# Recognizing a helix-and-loop surface on glutamyl-tRNA synthetase

A protein surface that mixes hydrocarbon side chains with charges and exposed backbone poses a problem of selective drying. A binder gains by covering the nonpolar parts, but it pays for each polar group that it takes from water and leaves without a partner. The surface here belongs to glutamyl-tRNA synthetase from Gammaproteobacteria, and the ligand is a 92-residue minibinder. All structures and binding effects described below are computed, and none is measured.

Target sequence: MPVYAHVSMINGDDGKKLSKRHGAVSVMQYRDDGYLPEALLNYLVRLGWSHGDQEIFTREEMIKYFTLNAVSKSASAFNTDKLLWLNHHYINALPPEYVATHLQWHIEQENIDTRNGPQLADLVKLLGERCKTLKEMAQSCRYFYEDFAEFDADAAKKHLRPVARQPLEVVRDKLAAITDWTAENVHHAIQATADELEVGMGKVGMPLRVAVTGAGQSPALDVTVHAIGKTRSIERINKALDFIAERENQQ

Starting binder sequence: DDDDVVDSENYEEDLDKLLRNLWAYNLMGMYAVRDGDNIIQALVFQHEETKRNVAVFFVNGEVVSLRKFSDEDKIDKKVRKGFERVIRRLRQ

In silico complex, binder last:
Amino acid sequence: MPVYAHVSMINGDDGKKLSKRHGAVSVMQYRDDGYLPEALLNYLVRLGWSHGDQEIFTREEMIKYFTLNAVSKSASAFNTDKLLWLNHHYINALPPEYVATHLQWHIEQENIDTRNGPQLADLVKLLGERCKTLKEMAQSCRYFYEDFAEFDADAAKKHLRPVARQPLEVVRDKLAAITDWTAENVHHAIQATADELEVGMGKVGMPLRVAVTGAGQSPALDVTVHAIGKTRSIERINKALDFIAERENQQ
Amino acid sequence: DDDDVVDSENYEEDLDKLLRNLWAYNLMGMYAVRDGDNIIQALVFQHEETKRNVAVFFVNGEVVSLRKFSDEDKIDKKVRKGFERVIRRLRQ
């Protein structure tokens, strides 16, 4: 049987017919939600594949699968999880410089000035594993570029305690002494602090993370402090020490 | 008719251009055919302002070519010819 008889199903006379989709479906909402175009394309192709041998989706079926997922939280969660997984994969698999060109739009929506911080491609490398969308990445990156007014209340309560004063003072001084600002030398300064004080790395790292990011979570601390920069890191450690001193005075 | 069809000599460059600007397009249609063990699909995007069409062709989920054209009334014809071109190349 010639395979040609089964290939063109749109306008053929081969006894099999395909319904075509008419009308346009906007995909702009997927940009707004932080998806890469590659994730959307792969999702659309897999959607057709996962419906068995269904070769044509009607306009209603296509709208149903997109509209139901956008409207229904439980149905959206099922399809959203698949699309999020694909998006996370592409954020980490594609060249960071390319992903950064799409991240740029999201940075602009957050009104973040990136002139005095890491290049966006480096931000993609730093945050890619932790973020499933570019929207989330842009919303999570502000401390690399701008100072924050307050520490996260729960993180500061837990980690900016009087016991953290000495680790923060020692690590600040070792960071200040670095002449070649690299992630490796930042790591060595943190390790040397823990070694000098004979404490675990967490006793230095957790308060330092809160000091420099304002939050209880961040990428690996050495690359995070490196990307924030020496001057900004030291200023933020000093603010954390002020916080601890103020906390002690109010007892 | 066929004068407005451009099959990209270097479809990777055209694909990159489409992906960088995908959010200016609407999805016009999704098509699929089976050729032996291969599933061949097409996604057709139309630029919202210029009305230019880009059909992206896939074999087993991987992009293999792009076909550009400007005439909405001929989308099905251009997609069918695109499938024929892809299948011919697979059999070589």

In the starting model, binder L19, at the end of the first helix, rests on target P37, E38 and L41. In the following loop, binder W23 lies among target V27, Y30, R31, Y35, L36, P37 and L40. The binder's first strand forms a backbone hydrogen bond from L27 to target V25, and its sheet covers target L41, L44, V45 and W49. Each round makes substitutions in the template, the best design so far, and is judged against it.

## The loop and the binder's helices

Round 1 makes W23V and V79Y, and the variant is predicted to lose affinity. Binder V23 meets only target M28 and R31, giving up most of the surface that the indole covers, and the binder resettles with its L22 against target V27. Position 79 has no lasting contact as either residue. The likely cost is therefore the lost ring, whose area valine cannot match.

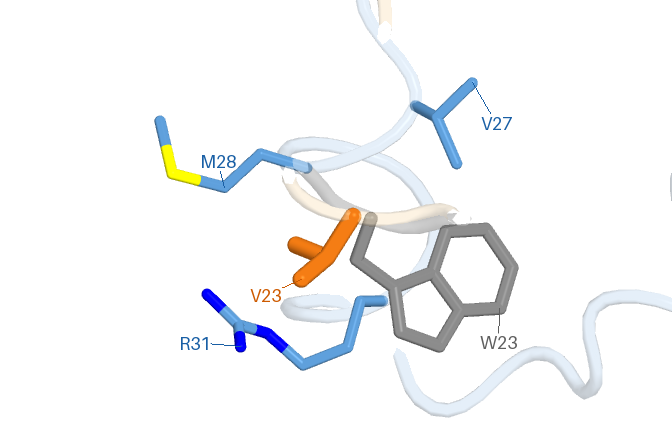
W23V beside target V27, M28 and R31, with the old binder overlaid on the new pose; the old side chain is gray, the new one orange and target residues blue. The close-ups each come from a single predicted structure, whose polar contacts are dashed; only those that persist from model to model count as bonds in the text.

Round 2 brings D76N, R80Y and E84D, with which the modelled binder appears to hold the target about as tightly. All lie in its second helix. Faint contacts from binder D76 to target N11 and from binder E84 to target Y4 disappear, while position 80 stays unengaged. A small rearrangement gives binder R34 a salt bridge to target E55, without evident net benefit. The template is unchanged.

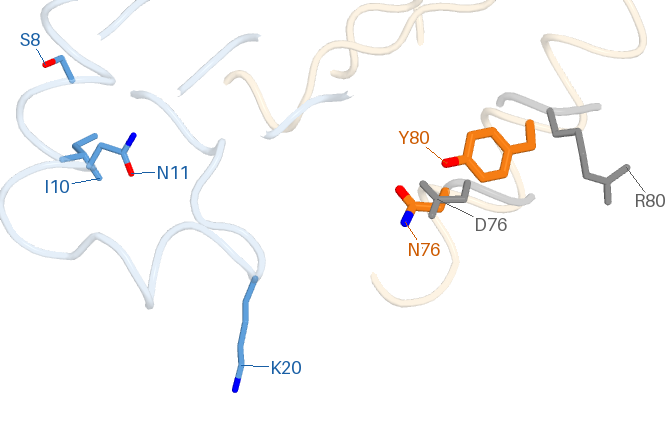
D76N and R80Y, shown with target S8, I10, N11 and K20.

Round 3 combines D16N, L19P and L22I, and binding is expected to decrease. Binder P19 only grazes target P37, where leucine also reaches E38 and L41. Binder I22 keeps target P37 and adds L41, and position 16 remains out of contact. Proline plausibly costs both nonpolar coverage and helical geometry, since it has no amide hydrogen to donate.

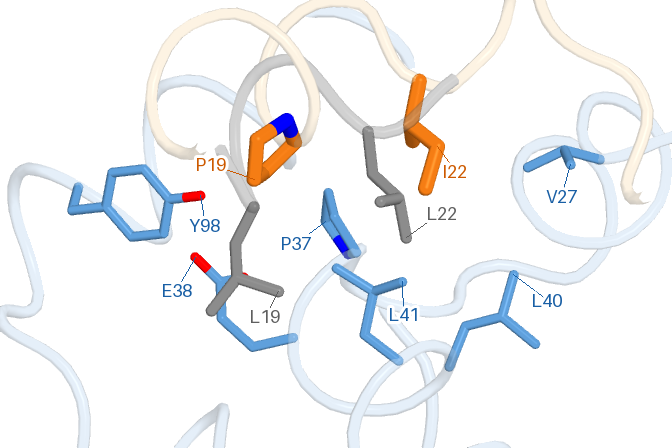
L19P and L22I, shown with target V27, P37, E38, L40, L41 and Y98.

Round 4 introduces Y25L and F83L, and the variant is predicted to keep roughly the template's affinity. Binder position 25 brushes target V27 with either side chain, and position 83 has no steady partner on the target. The binder moves enough to part its M30 from target L44. Neither aromatic ring seems important to recognition, but the variant offers no advance.

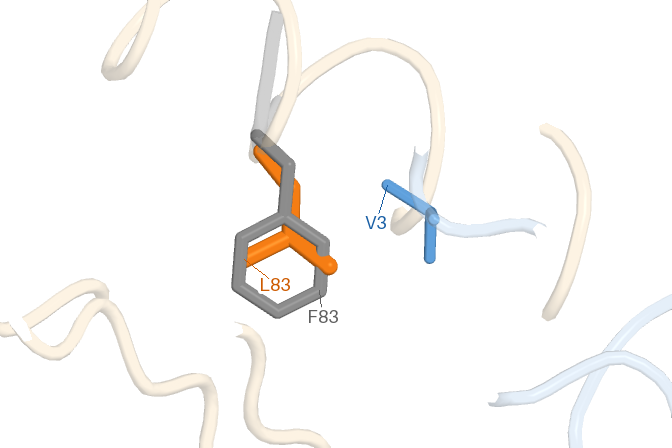
F83L near target V3, with the old binder overlaid on the new pose.

Round 5 makes L22Q, D35K and R80I, and the binder appears, by prediction, to bind far less tightly. No reliable complex emerges, so the new contacts are unknown. In the template, binder L22 lies against target P37, D35 skims target V3, and R80 is unengaged. A polar amide beside the proline ring is a reasonable suspect, although the charge reversal or a disturbed fold could also contribute.

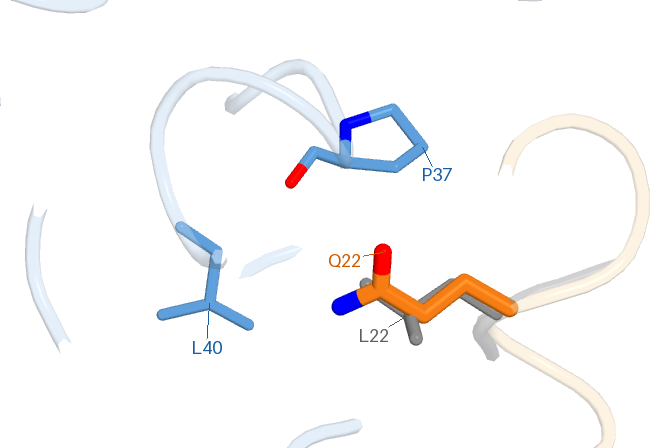
L22Q, shown with target P37 and L40.

Round 6 pairs W23K with F45V, and binding is expected to fall sharply. Again the binder cannot be placed with confidence. The pair removes the binder's indole from its broad seat and its phenyl ring from target L41. Lysine would also bring positive charge near target R31, but the effects of the two substitutions cannot be separated.

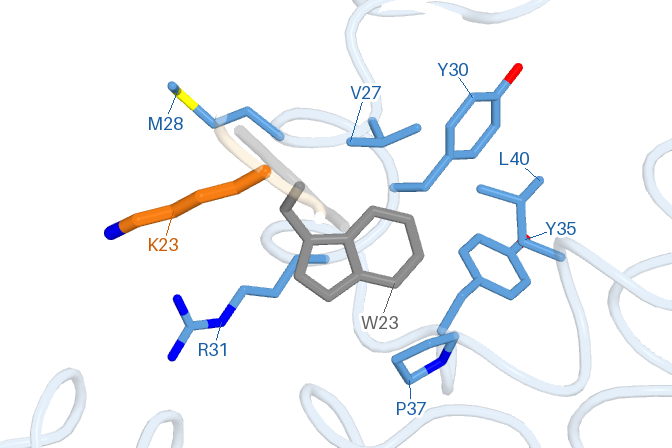
W23K, shown with target V27, M28, Y30, R31, Y35, P37 and L40.

## The first strand and its neighbors

Round 7 introduces Y25F, D76N and V79F, a variant predicted to retain about the same affinity. Binder F25 skims target V27 as tyrosine does, N76 lets go of target N11, and F79 just reaches target A5 in an adjusted pose. Exchanging such marginal contacts probably buries little new surface. The starting design remains the template.

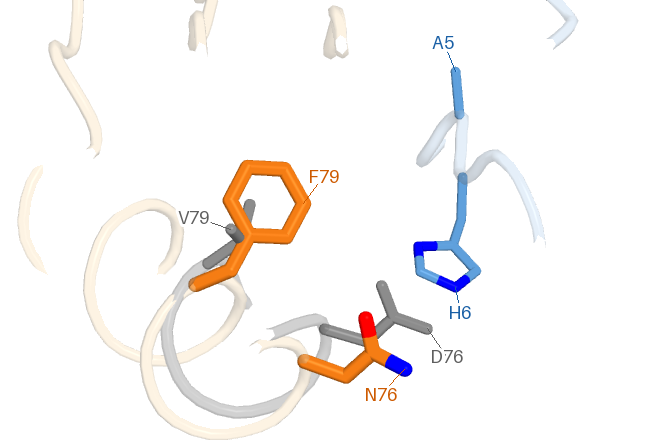
D76N and V79F near target A5 and H6, with the old binder overlaid on the new pose.

Round 8 makes L19G and L27F, with which the modelled binder appears to bind much more weakly. Binder G19 retains only a trace of contact with target P37. Binder F27 preserves both the backbone hydrogen bond to target V25 and the contact with L44. As the binder shifts, its L43 gains target V45 and its M30 loses target L44. Glycine, which has no side chain and favors helices poorly, is the likelier liability.

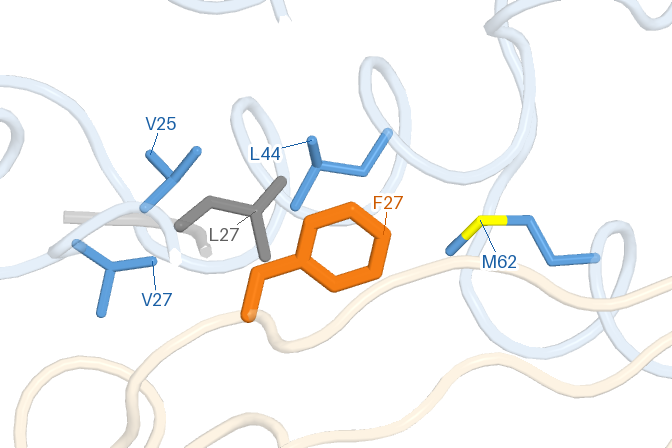
L27F, shown with target V25, V27, L44 and M62.

Round 9 pairs L19T with L27F, and binding is expected to stay about level, leaving the template in place. Binder T19 contacts target P37 and E38 but not L41. Binder F27 keeps its backbone bond and target L44, and adds target I10, while binder M30 again leaves L44. This variant differs from the previous one only at position 19, so their predicted gap belongs to threonine versus glycine. Even a short side chain seems to supply useful coverage there.

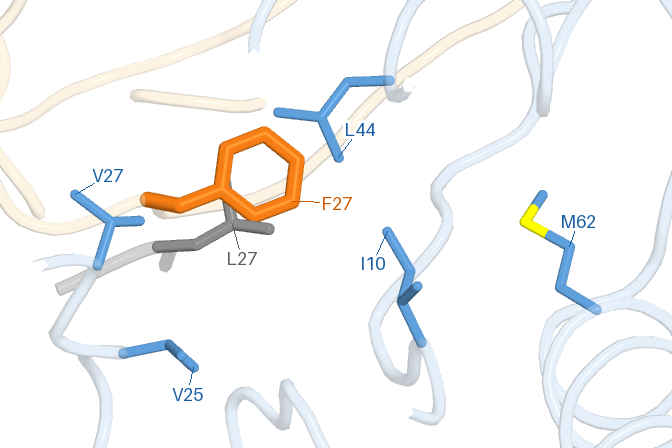
L27F, shown with target I10, V25, V27, L44 and M62.

## The edges of the contact surface

Round 10 combines L15Y, N26D and V33Q, and the variant is predicted to gain affinity. Binder Y15 just reaches target L41, where leucine has no steady contact. Binder D26 settles against target A24, replacing asparagine's light touches on A24, V25 and S26. Binder Q33 leaves target V7 for the fringe of G52 and E55, and the repositioned binder Q41 lies against target V45. A better overall fit may be responsible, though no single substitution can be credited. All three enter the template.

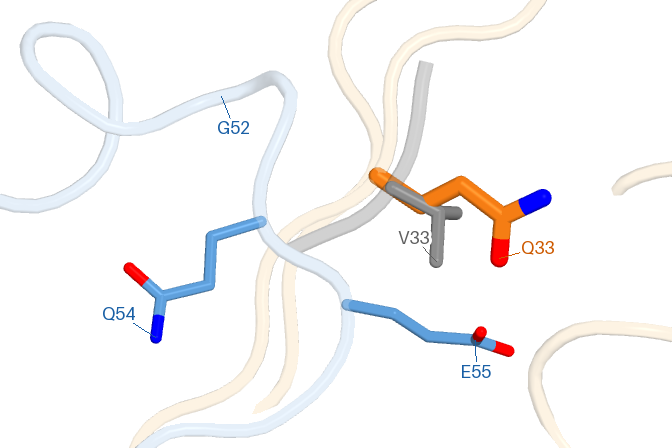
V33Q near target G52, Q54 and E55, with the old binder overlaid on the new pose.

Round 11 adds L18F and R20P, and the binder appears to bind more tightly in the model. Binder position 18 has no steady target contact before or after, and P20 lies against target Y98 as arginine does. In the adjusted complex, binder L22 gains target L40 and binder L43 gains target L41, while binder Q41 loses its side-chain packing with target V45. Proline suits an aromatic face and may stiffen the loop, whereas phenylalanine may act within the binder. Both are carried forward.

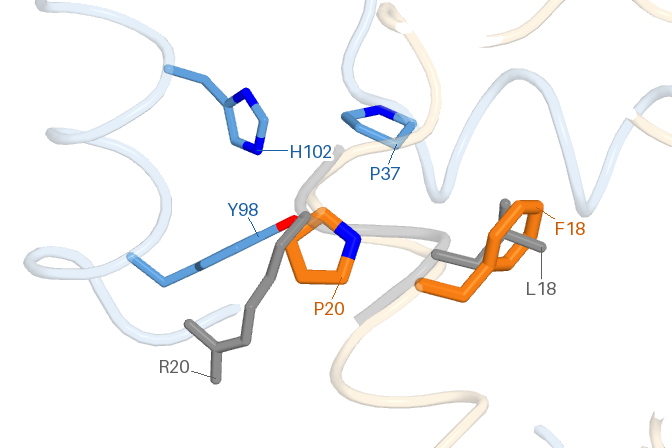
R20P and L18F near target P37, Y98 and H102, with the old binder overlaid on the new pose.

## The sheet face and the adjoining loop

Round 12 makes M30I and F83L, and binding is expected to remain close to the template's. Binder M30, now lying against target I10 and L44, gives way to an isoleucine that meets target F66 in a shifted pose. Position 83 still has no partner. One nonpolar contact apparently stands in for another, and the template keeps methionine.

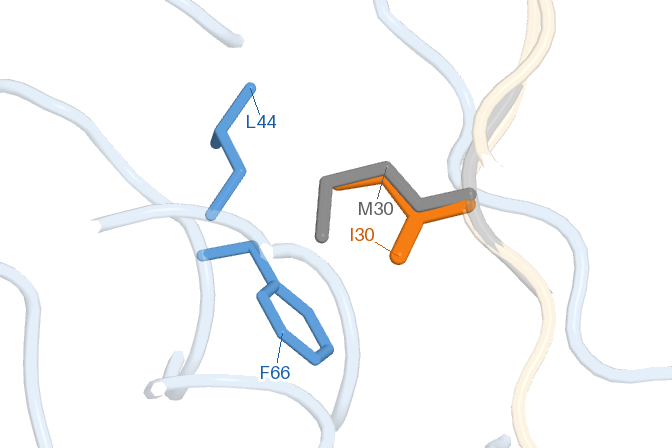
M30I near target L44 and F66, with the old binder overlaid on the new pose.

Round 13 introduces L19Q and L27E, and the variant is predicted to lose much of its affinity. Binder Q19 holds target E38 and L41 but loses P37. Binder E27 keeps the backbone bond to target V25, yet its side chain abandons L44 for M9. Binder L22 also replaces binder L43 against target L41. Both substitutions put polar groups on largely hydrocarbon surfaces, probably at a desolvation cost that the surviving hydrogen bond cannot offset.

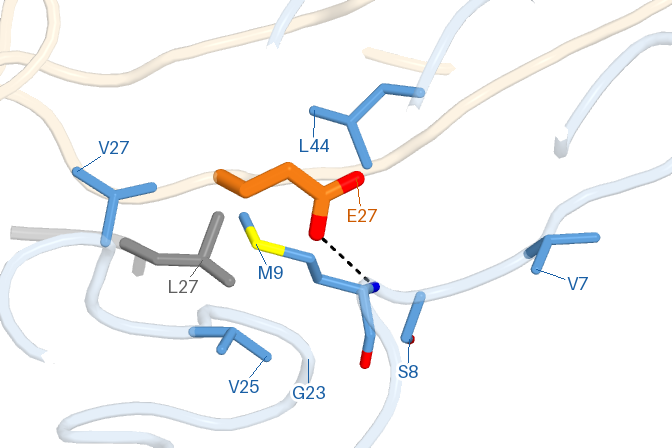
L27E, shown with target V7, S8, M9, G23, V25, V27 and L44.

Round 14 makes Y15L, M28R and F58K, with which the binder appears to bind far less tightly in the computed complex. Binder Y15 rests fully on target L41 in the present template, and leucine forfeits that contact. Binder R28 still meets target A24, binder K58 still meets target L41 and V45, and binder L43 adds V45 as the chain moves. Keeping the same neighbors need not preserve the chemistry: lysine places a charge where a phenyl ring covers aliphatic side chains. That mismatch and the lost tyrosine may both matter.

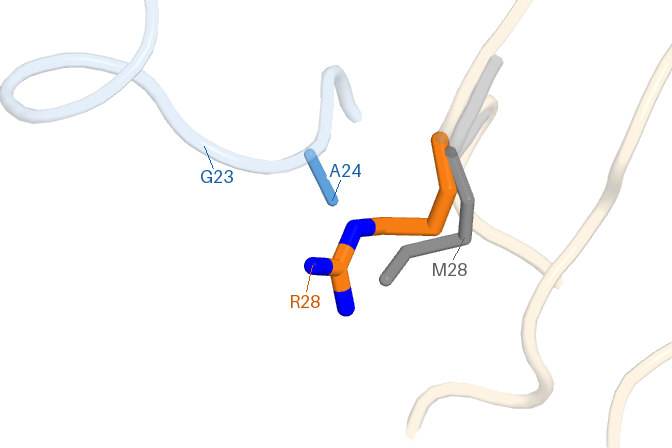
M28R near target G23 and A24, with the old binder overlaid on the new pose.

Round 15 pairs W23R with D26G, and binding is expected to drop steeply. Of the indole's partners, binder R23 retains only target R31, bringing like charges together. Binder G26 merely brushes target A24, V25 and S26. The displaced binder gains contacts from its M30 to target F57 and M62 and from its L22 to target L41, but its Y15 and L43 both leave L41. Repulsion and lost coverage are plausible causes, in keeping with the other replacements of W23.

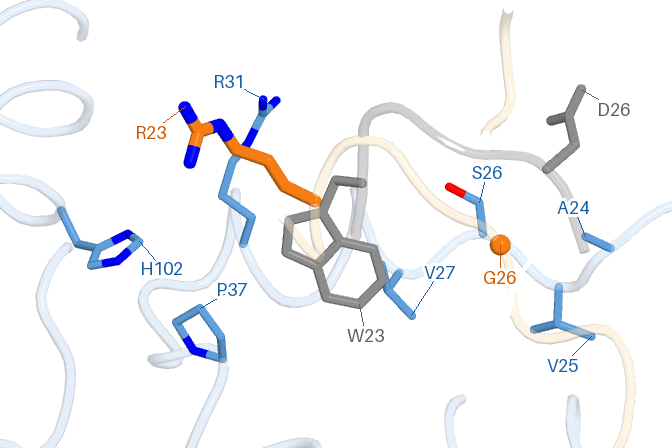
W23R and D26G, shown with target A24, V25, S26, V27, R31, P37 and H102.

Round 16 combines P20L, M30Q and E48K, and the variant is predicted to lose affinity. Binder L20 only skims target Y98 and H102. Binder Q30 trades nonpolar contact with target I10 and L44 for hydrogen bonds to the backbones of target V7 and L44. Binder K48 hydrogen-bonds to target S26, which glutamate scarcely reaches, and binder L22 moves from target L40 to L41. The new bonds, which must compete with water, apparently fail to repay the lost packing.

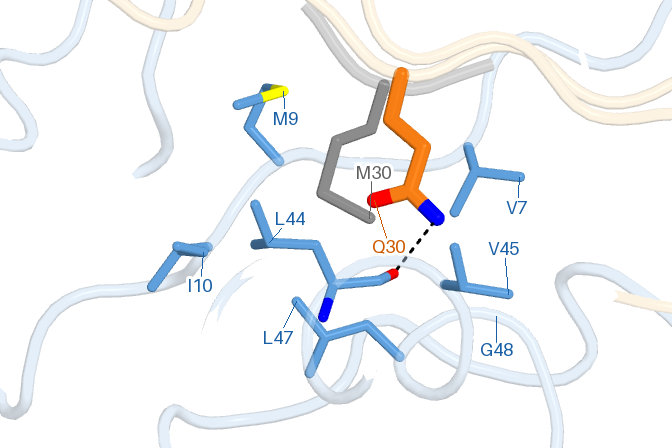
M30Q, shown with target V7, M9, I10, L44, V45, L47 and G48.

Round 17 makes P20F, G29F and N60I, and the binder appears, by prediction, to bind much less tightly. No dependable placement is found. In the template, binder P20 meets target Y98, binder N60 meets target W49, and G29 has no steady target contact. A phenyl ring at position 29 might crowd the strand or the interface, but without a trustworthy structure the cause stays open.

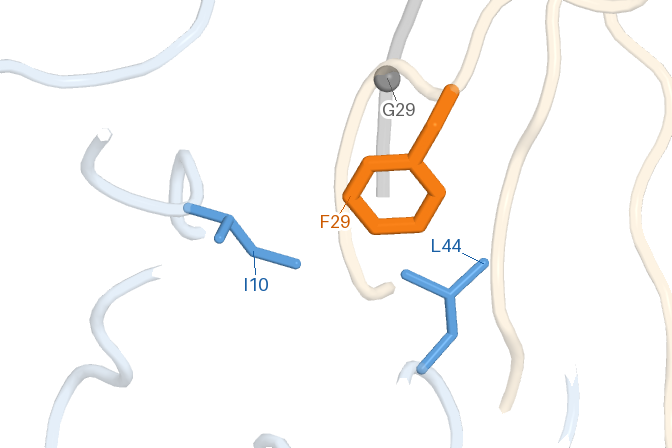
G29F, shown with target I10 and L44.

## The whole interface

The best design is the template from round 11, carrying L15Y, L18F, R20P, N26D and V33Q. It is predicted to bind far better than the starting design, and its interface is modelled with confidence.

Final binder sequence: DDDDVVDSENYEEDYDKFLPNLWAYDLMGMYAQRDGDNIIQALVFQHEETKRNVAVFFVNGEVVSLRKFSDEDKIDKKVRKGFERVIRRLRQ

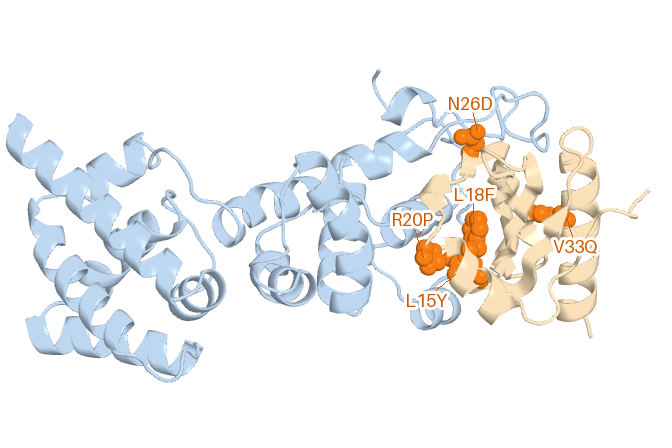
The final complex, with the target pale blue, the binder pale orange and side chains that differ from the start as orange spheres.

The predictions favor continuous nonpolar coverage, anchored by a large aromatic residue at binder position 23. Tryptophan there spans target V27, Y30, R31, L36, P37 and L40, and every variant that replaces it fares worse. Binder L19 and L22 cover target P37 and its neighbors, with threonine tolerated at 19 alongside F27. Binder Y15, L43, F45 and F58 supply aromatic and aliphatic surface around target L41, and compact P20 meets target Y98.

Along the first strand, the models favor a backbone bond from binder position 27 to target V25, with hydrophobic side chains at 27 and 30 and with D26 beside target A24. Binder positions 25, 76, 79 and 83 appear permissive. Because substitutions come in groups, most warnings are inferences, but the predictions argue against glycine or proline at binder position 19, positive charge facing target R31, and polar or charged replacements at binder positions 22, 27, 30 and 58.